Scientist: The target is a DUF6894 domain-containing protein from Methylobacterium oxalidis: MIHLPGAWLPEDSPASRPMPQFFFHLRTLQGLDADDIGLELADAETAYLCAYEAIPTMSADYVQQAHDPRQFEFEITDKVGRVLFELPFTEALEHRPTGRLLRR

The starting nanobody, numbered sequentially along its chain, is: QVQLQESGGGLVQPGGSLRLSCAASGSIFSSDVMGWYRQAPGKQREPVAISTSSGSTVYAEPVKGRFTISRDNAQNKVYLQMNSLKPEDTAVYYCWLYNFRTSESSWGQGTQVTVSS

Backbone model:
């Protein structure tokens, strides 16, 4: 009993197989610029990381076009449209709320 | 438009190593994500290793500790160093690039990796 191999977690079973898809909708002052293509990634944390790290470079491009990226956000959803994260560009551009970390 | 060209695939014995290279050309942005996917016979394509725009790396669980992705932004290249290769690593490996502005993936033609004794 004690030496049995650990059971796979049922919801994480390789038998379910289709890689998860994530959609990176961009909300701007003009409205929602929807991602209708999606991206297959291993998990939602990877999707968040990819979007978070893209923001500074995308924001520089928007500033060159005379837009204000501080008013933008990613809305990251799964395939059925369930919102997994709302990621304001300010989170990546102005992130470092040191006070919150110190209160731990 | 983005074009991706892989090289470095081949036949190798278990425990061996290979280094895959991918050259990207066309409309490349520093916010793009690059990486490697693979497809084994009879299976769906799966992510292997991803390099984010700021150089963070994400690996599929079966390859952690054995594969290393690296990226040369000046030359628009991405590499996959594959060590301690196993027969289950046998697949066509695809270079991949994701453009956050257009939500488009670009794919290379693939390079075959075969791990066999």
């Amino acid at each position: 009993m004690i030496h049995l191999p650990g059971a796979w977690l049922p919801e994480d079973s390789p038998a379910s197989r289709p890689m998860p898809q994530f959609f990176f909708h961009l909300r701007t002052l003009q409205g929602l610029d929807a991602d209708d293509i999606g991206l297959e990634l291993a998990d939602a944390e990877t999707a968040y990381l990819c979007a978070y790290e893209a923001i500074p470079t995308m924001s520089a491009d928007y500033v060159q076009q005379a837009h204000d990226p501080r008013q933008f956000e990613f809305e990251i959803t799964d395939k059925v449209g369930r919102v997994l994260f709302e990621l304001p560009f300010t989170e990546a551009l102005e992130h470092r709320p040191t006070g919150r970390l110190l209160r731990r | 438009q983005v074009q991706l060209q892989e090289s470095g695939g081949g036949l190798v014995q278990p425990g061996g190593s290979l280094r895959l290279s991918c050259a990207a050309s066309g409309s490349i942005f520093s916010s793009d994500v690059m990486g490697w996917y693979r497809q084994a016979p009879g299976k769906q394509r799966e992510p292997v290793a991803i390099s984010t725009s700021s150089g963070s790396t994400v690996y599929a669980e079966p390859v952690k500790g054995r594969f290393t992705i690296s990226r040369d932004n000046a030359q628009n290249k991405v590499y996959l160093q594959m060590n301690s290769l196993k027969p289950e690593d046998t697949a066509v490996y695809y270079c991949w690039l994701y453009n956050f502005r257009t939500s488009e993936s670009s794919w290379g033609q693939g390079t075959q990796v075969t791990v066999s004794s």

All structures and outcomes here come from computation, not from experiment.

What do Trp96Tyr and Tyr98Ile, in the nanobody's CDR3, do in the first trial?

Colleague: The variant ranks far lower. Both original rings rest against target Leu39, and with these smaller replacements the nanobody cannot be placed reliably. The starting design remains the baseline.

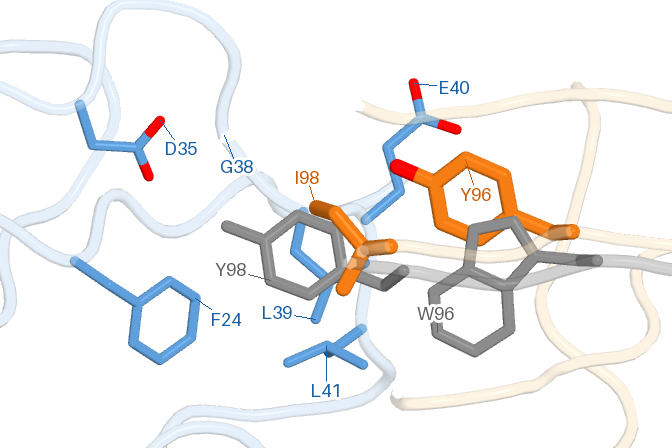
Trp96Tyr and Tyr98Ile near target Leu39, with old side chains gray, new ones orange and target residues blue. Dashes in these pictures mark polar contacts in a single prediction; the text follows the consensus of the predictions, so the two can differ.

Scientist: And Thr52Tyr in CDR2, with Tyr98Arg?

Colleague: That is a much poorer predicted binder. Thr52 hydrogen-bonds to target Glu53 and touches its neighbors Leu49 and Cys50. The variant's placement is uncertain, but added bulk there, or charge beside target Leu39, could be responsible.

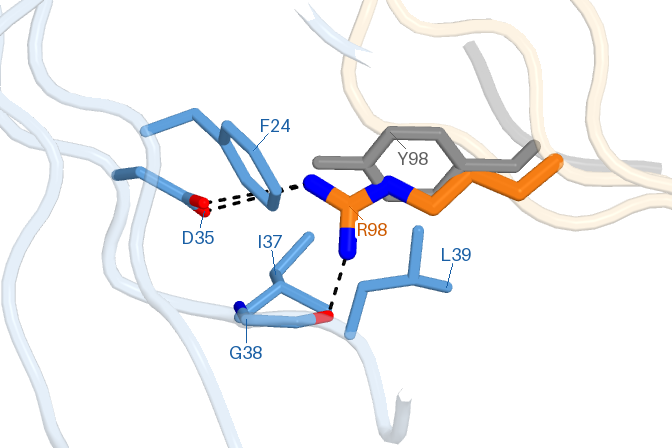
Tyr98Arg near target Asp35, Ile37 and Leu39.

Scientist: What about Ser31Val in CDR1?

Colleague: It scores higher and becomes the baseline. Serine touches target Thr57, whereas valine makes no consistent contact. Binder Asp32 now meets target Ala54, while binder Ser54 loses its hydrogen bond to target Glu53. These changes don't clearly explain the gain.

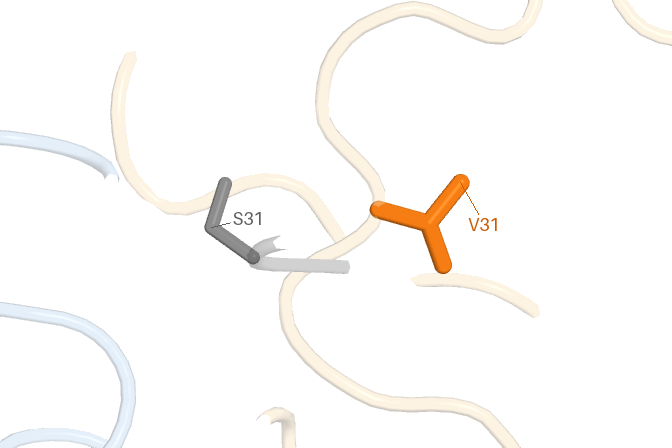
Ser31Val, with no target residue close enough to draw.

Scientist: Next, Tyr98Phe, Phe100Leu and Glu104Thr, all in CDR3?

Colleague: Together they are predicted to be very harmful. Phe100 fills a hydrophobic pocket lined by target Phe24, Cys50, Ala51, Ala54, Met58 and Phe74; leucine reaches only Phe24. Binder Arg101 also loses its salt bridge to target Asp61. An underfilled pocket is plausible, though no substitution is isolated.

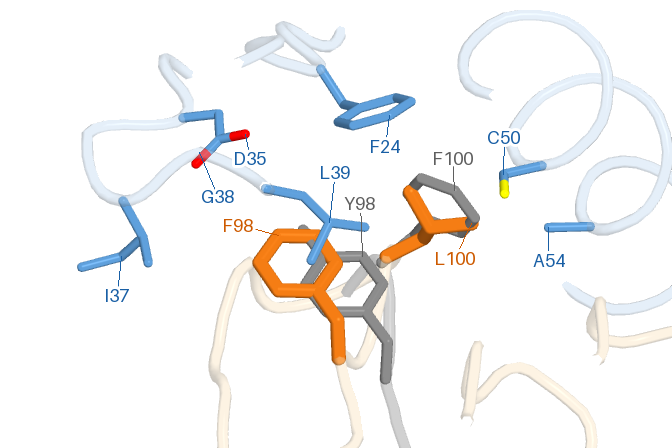
Phe100Leu and Tyr98Phe near target Phe24, Leu39 and Cys50.

Scientist: How does Ser105Glu in CDR3 fare?

Colleague: It scores far below the baseline. Serine grazes target Leu39, while glutamate lies against target Ile37. The nanobody shifts, gaining hydrogen bonds but losing contact with target Leu49 and Met58, so the cause is unclear.

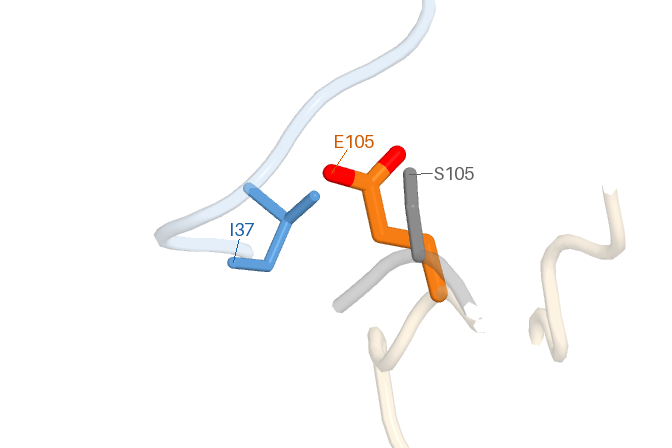
Ser105Glu beside target Ile37.

Scientist: And Ser54Ala in CDR2?

Colleague: The design is predicted to bind much worse. Serine sits against target Glu53, which alanine hardly reaches, and contacts with target Leu49 and Met58 again disappear. Those modest changes don't readily account for so large a drop.

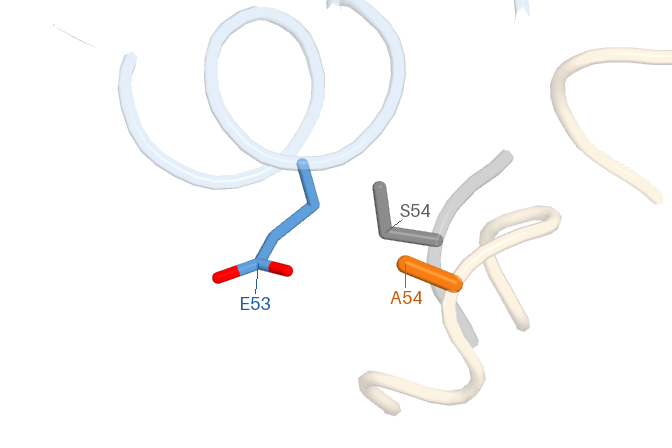
Ser54Ala beside target Glu53.

Scientist: Suppose Ser54Ala comes with Val31Ser and Glu104Thr?

Colleague: That combination ranks higher and is the new baseline. In a shifted pose, Ser31 regains target Thr57, binder Ala54 meets target Glu53, and Thr104, replacing a residue without stable contact, brushes target Ile37. Framework Tyr37 now hydrogen-bonds to the side chain of target Glu40 instead of its backbone. The alanine's effect apparently depends on its surroundings.

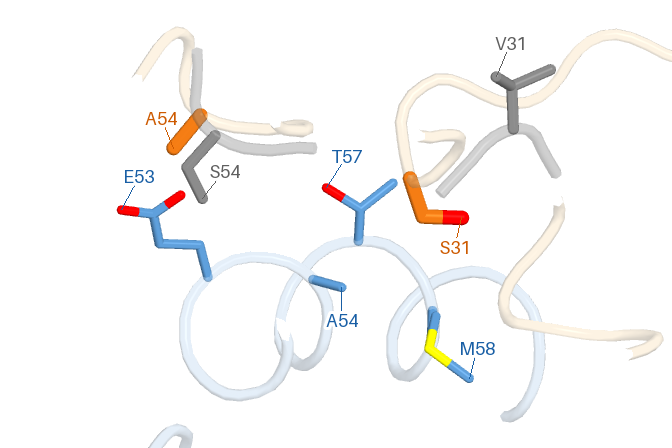
Ser54Ala and Val31Ser near target Glu53 and Thr57.

Scientist: What happens with Phe100Tyr and Ser105Glu?

Colleague: They give a better predicted binder, so both carry forward. Tyr100 keeps an aromatic ring against target Phe24, Leu39, Ala54, Met58 and Phe74, though it leaves Cys50 and Ala51. Glu105 leans on target Ile37, which serine only skims. Glutamate alone was costly in an earlier baseline, so either its partner or the changed setting may matter.

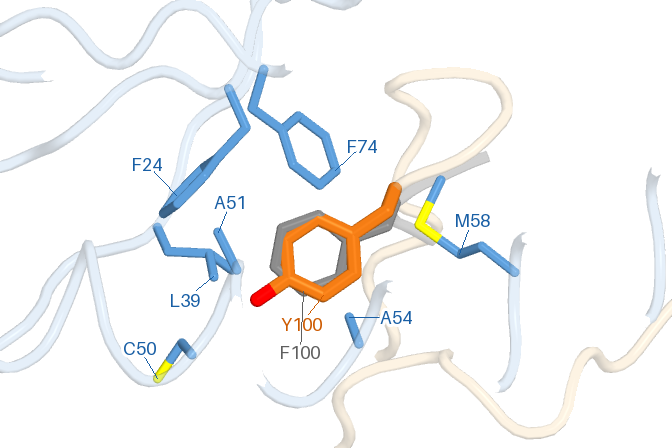
Phe100Tyr among target Phe24, Leu39, Met58 and Phe74.

Scientist: How about Ile50Thr in CDR2?

Colleague: It ranks far lower. Isoleucine rests against target Leu41, and the smaller, polar threonine finds no lasting partner. The nanobody moves, losing hydrogen bonds to target Glu53 and Gln65, which suggests this hydrophobic contact helps position it.

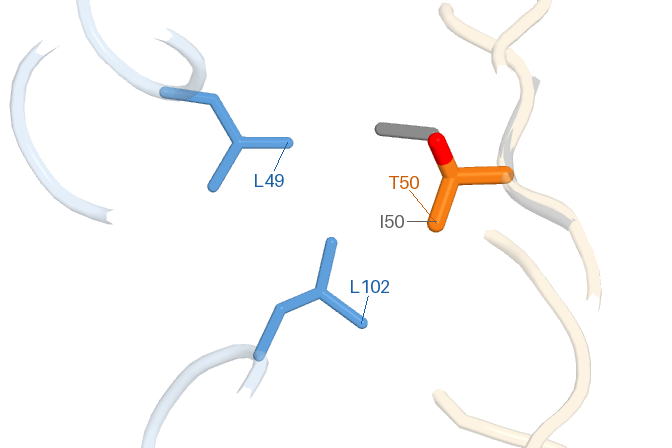
Ile50Thr with target Leu49 and Leu102.

Scientist: And Tyr98Leu with Ser103Tyr, both in CDR3?

Colleague: The pair is predicted to be very harmful. In the baseline, Tyr98 hydrogen-bonds to target Asp35 and covers the loop at Ile37, Gly38 and Leu39, while Ser103 also touches target Asp35. No dependable pose emerges for the variant, and either substitution could be the cause.

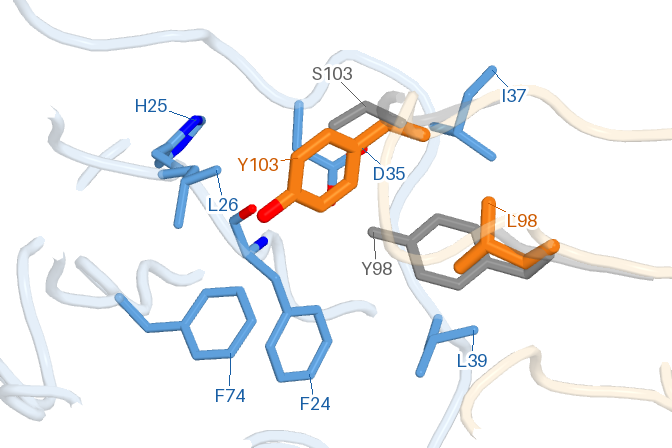
Ser103Tyr and Tyr98Leu near target Phe24, Asp35 and Leu39.

Scientist: What does Tyr98Ser do alone?

Colleague: It scores far below the baseline, again without a trustworthy pose. Serine keeps a hydroxyl but has no ring to cover target Ile37 and Leu39, and is probably too short to reach target Asp35. This isolates Tyr98 as important.

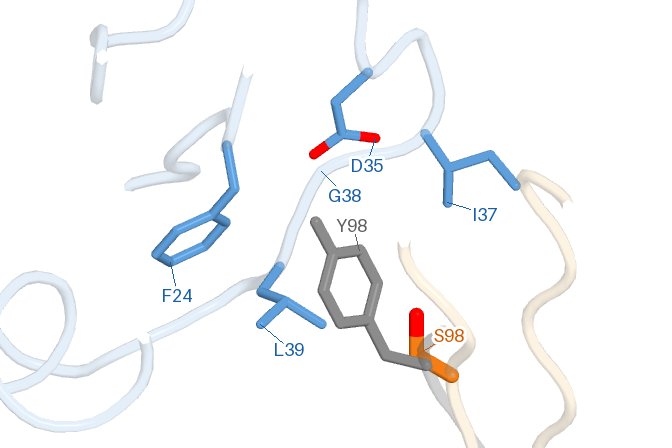
Tyr98Ser near target Asp35, Ile37 and Leu39.

Scientist: What about Arg101His and Ser103His in CDR3?

Colleague: The design is predicted to bind better and becomes the baseline. Arg101 touches target Tyr62 and hydrogen-bonds to target Gln65; His101 instead nestles against the helix at Met58, Asp61 and Tyr62, hydrogen-bonding to Asp61 and Tyr62. His103 goes beyond serine's contact with target Asp35, touching His25 and bonding to the backbone of Phe24, Asp33 and Ala34. Compact rings that donate and accept hydrogen bonds seem to suit both sites, though their contributions aren't separated.

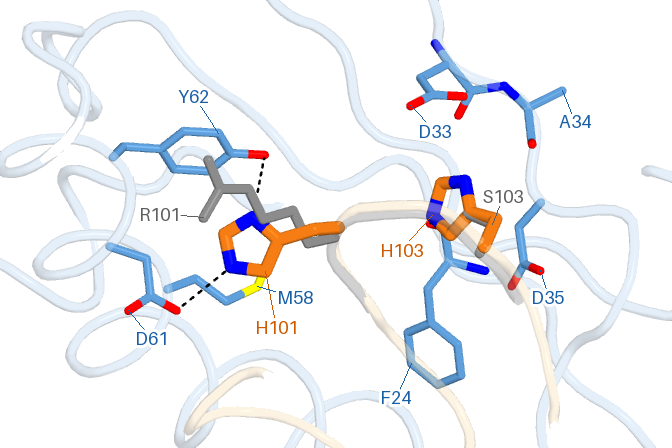
Ser103His and Arg101His near target Asp33, Ala34, Asp61 and Tyr62.

Scientist: Next, Ser31Tyr with Glu105Phe?

Colleague: That ranks lower. Tyr31 adds target Met58 to the Thr57 contact, and Phe105 stays against target Ile37. But the pose shifts, and binder Ile50, Tyr100 and His101 lose target Leu41, Leu39 and Met58, respectively. The added bulk may displace more useful contacts.

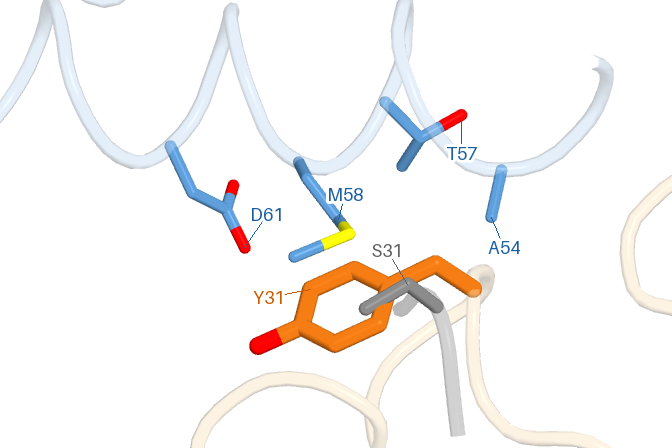
Ser31Tyr near target Thr57 and Met58.

Scientist: And His101Leu?

Colleague: It is a much poorer predicted binder. The nanobody adopts a different pose, with leucine against target Phe24 and Leu39. Leucine's side chain cannot replace histidine's hydrogen bonds to target Asp61 and Tyr62, which may help fix the orientation.

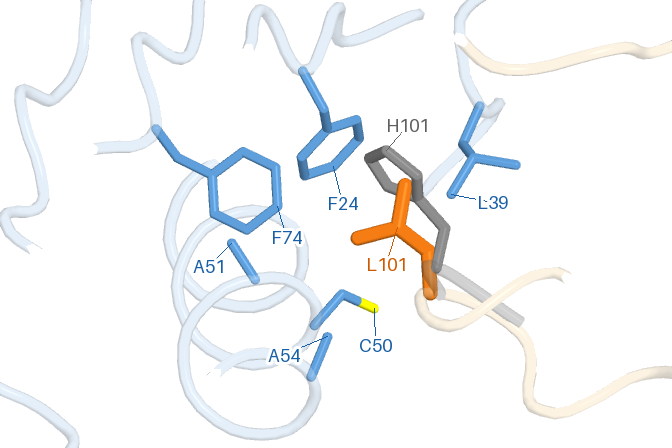
His101Leu with target Phe24, Leu39 and Phe74.

Scientist: How do Tyr98Phe and His101Tyr fare?

Colleague: They score far below the baseline, with no reliable placement. Phenylalanine lacks the hydroxyl that bonds to target Asp35, and tyrosine may be too long for histidine's niche beside target Asp61. Either could matter.

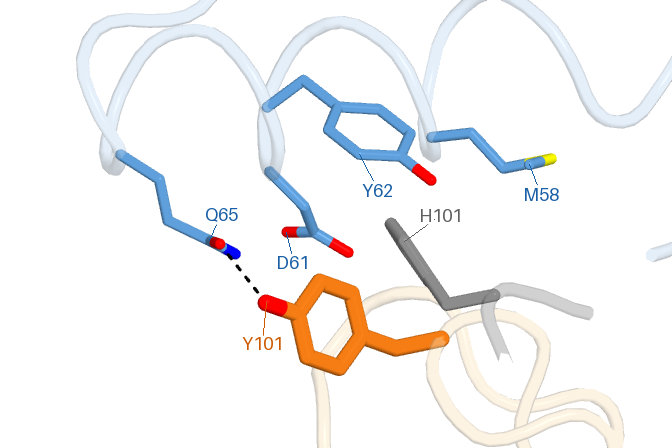
His101Tyr near target Met58, Asp61 and Tyr62.

Scientist: What about Ser31Gly, with Ser56Lys in CDR2?

Colleague: The pair is predicted to be harmful. Glycine scarcely reaches target Thr57, and lysine trades serine's hydrogen bond to target Glu53 for glancing contacts with that helix. Despite the opposite charges, no salt bridge appears.

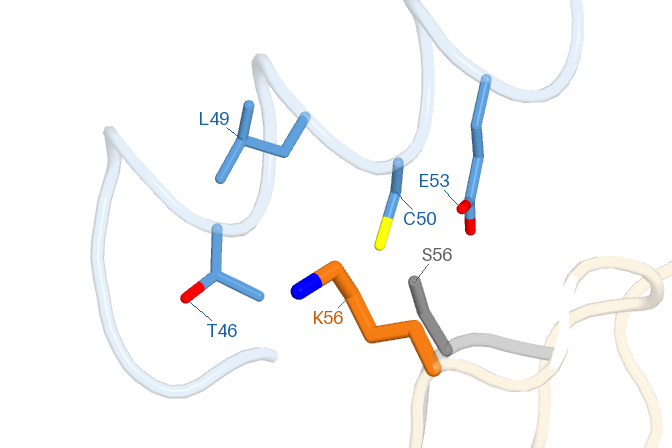
Ser56Lys near target Thr46, Leu49, Cys50 and Glu53.

Scientist: And Val33Pro in CDR1, with Tyr98Phe?

Colleague: This variant ranks far lower. Proline keeps little of valine's contact with target Leu39. Phe98 still covers the target loop but loses the Asp35 hydrogen bond, and binder His101 loses its bond to target Asp61. Tyrosine's hydroxyl may be valuable, though Tyr98Phe never appears alone.

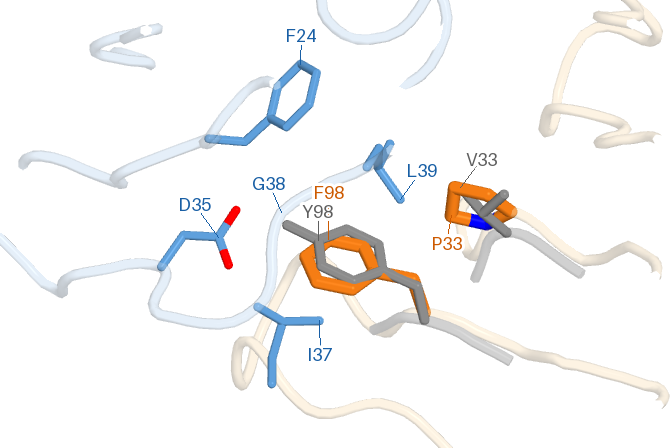
Tyr98Phe and Val33Pro near target Asp35 and Leu39.

Scientist: Which design is best overall?

Colleague: The one carrying Ser54Ala, Phe100Tyr, Arg101His, Ser103His, Glu104Thr and Ser105Glu. It ranks far above the start, with a confidently predicted interface: QVQLQESGGGLVQPGGSLRLSCAASGSIFSSDVMGWYRQAPGKQREPVAISTSAGSTVYAEPVKGRFTISRDNAQNKVYLQMNSLKPEDTAVYYCWLYNYHTHTESWGQGTQVTVSS

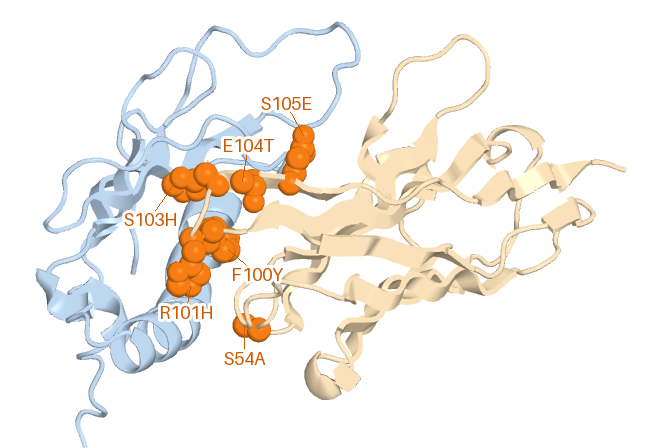
The final complex, with the target pale blue, the nanobody pale orange and side chains that differ from the start as orange spheres.

Scientist: What does this target want from a binder?

Colleague: The predictions favor an interface led by CDR3: tyrosine at binder position 98 over the target's Asp35 to Leu39 loop, an aromatic ring at 100 against target Phe24, Met58 and Phe74, and histidines at 101 and 103 for hydrogen bonds to the target's Asp61, Tyr62 and nearby backbone.

Around that core, they favor hydrophobic binder residues, with Val33 and Trp96 against target Leu39 and Ile50 against target Leu41, plus small hydroxyl side chains at 52 and 56 for target Glu53. Binder Ala54 and Glu105 succeed only in combinations, so their value seems to depend on context. The predictions argue against replacing Tyr98, shrinking the ring at 100, putting a polar residue like threonine at 50, or swapping His101 for leucine.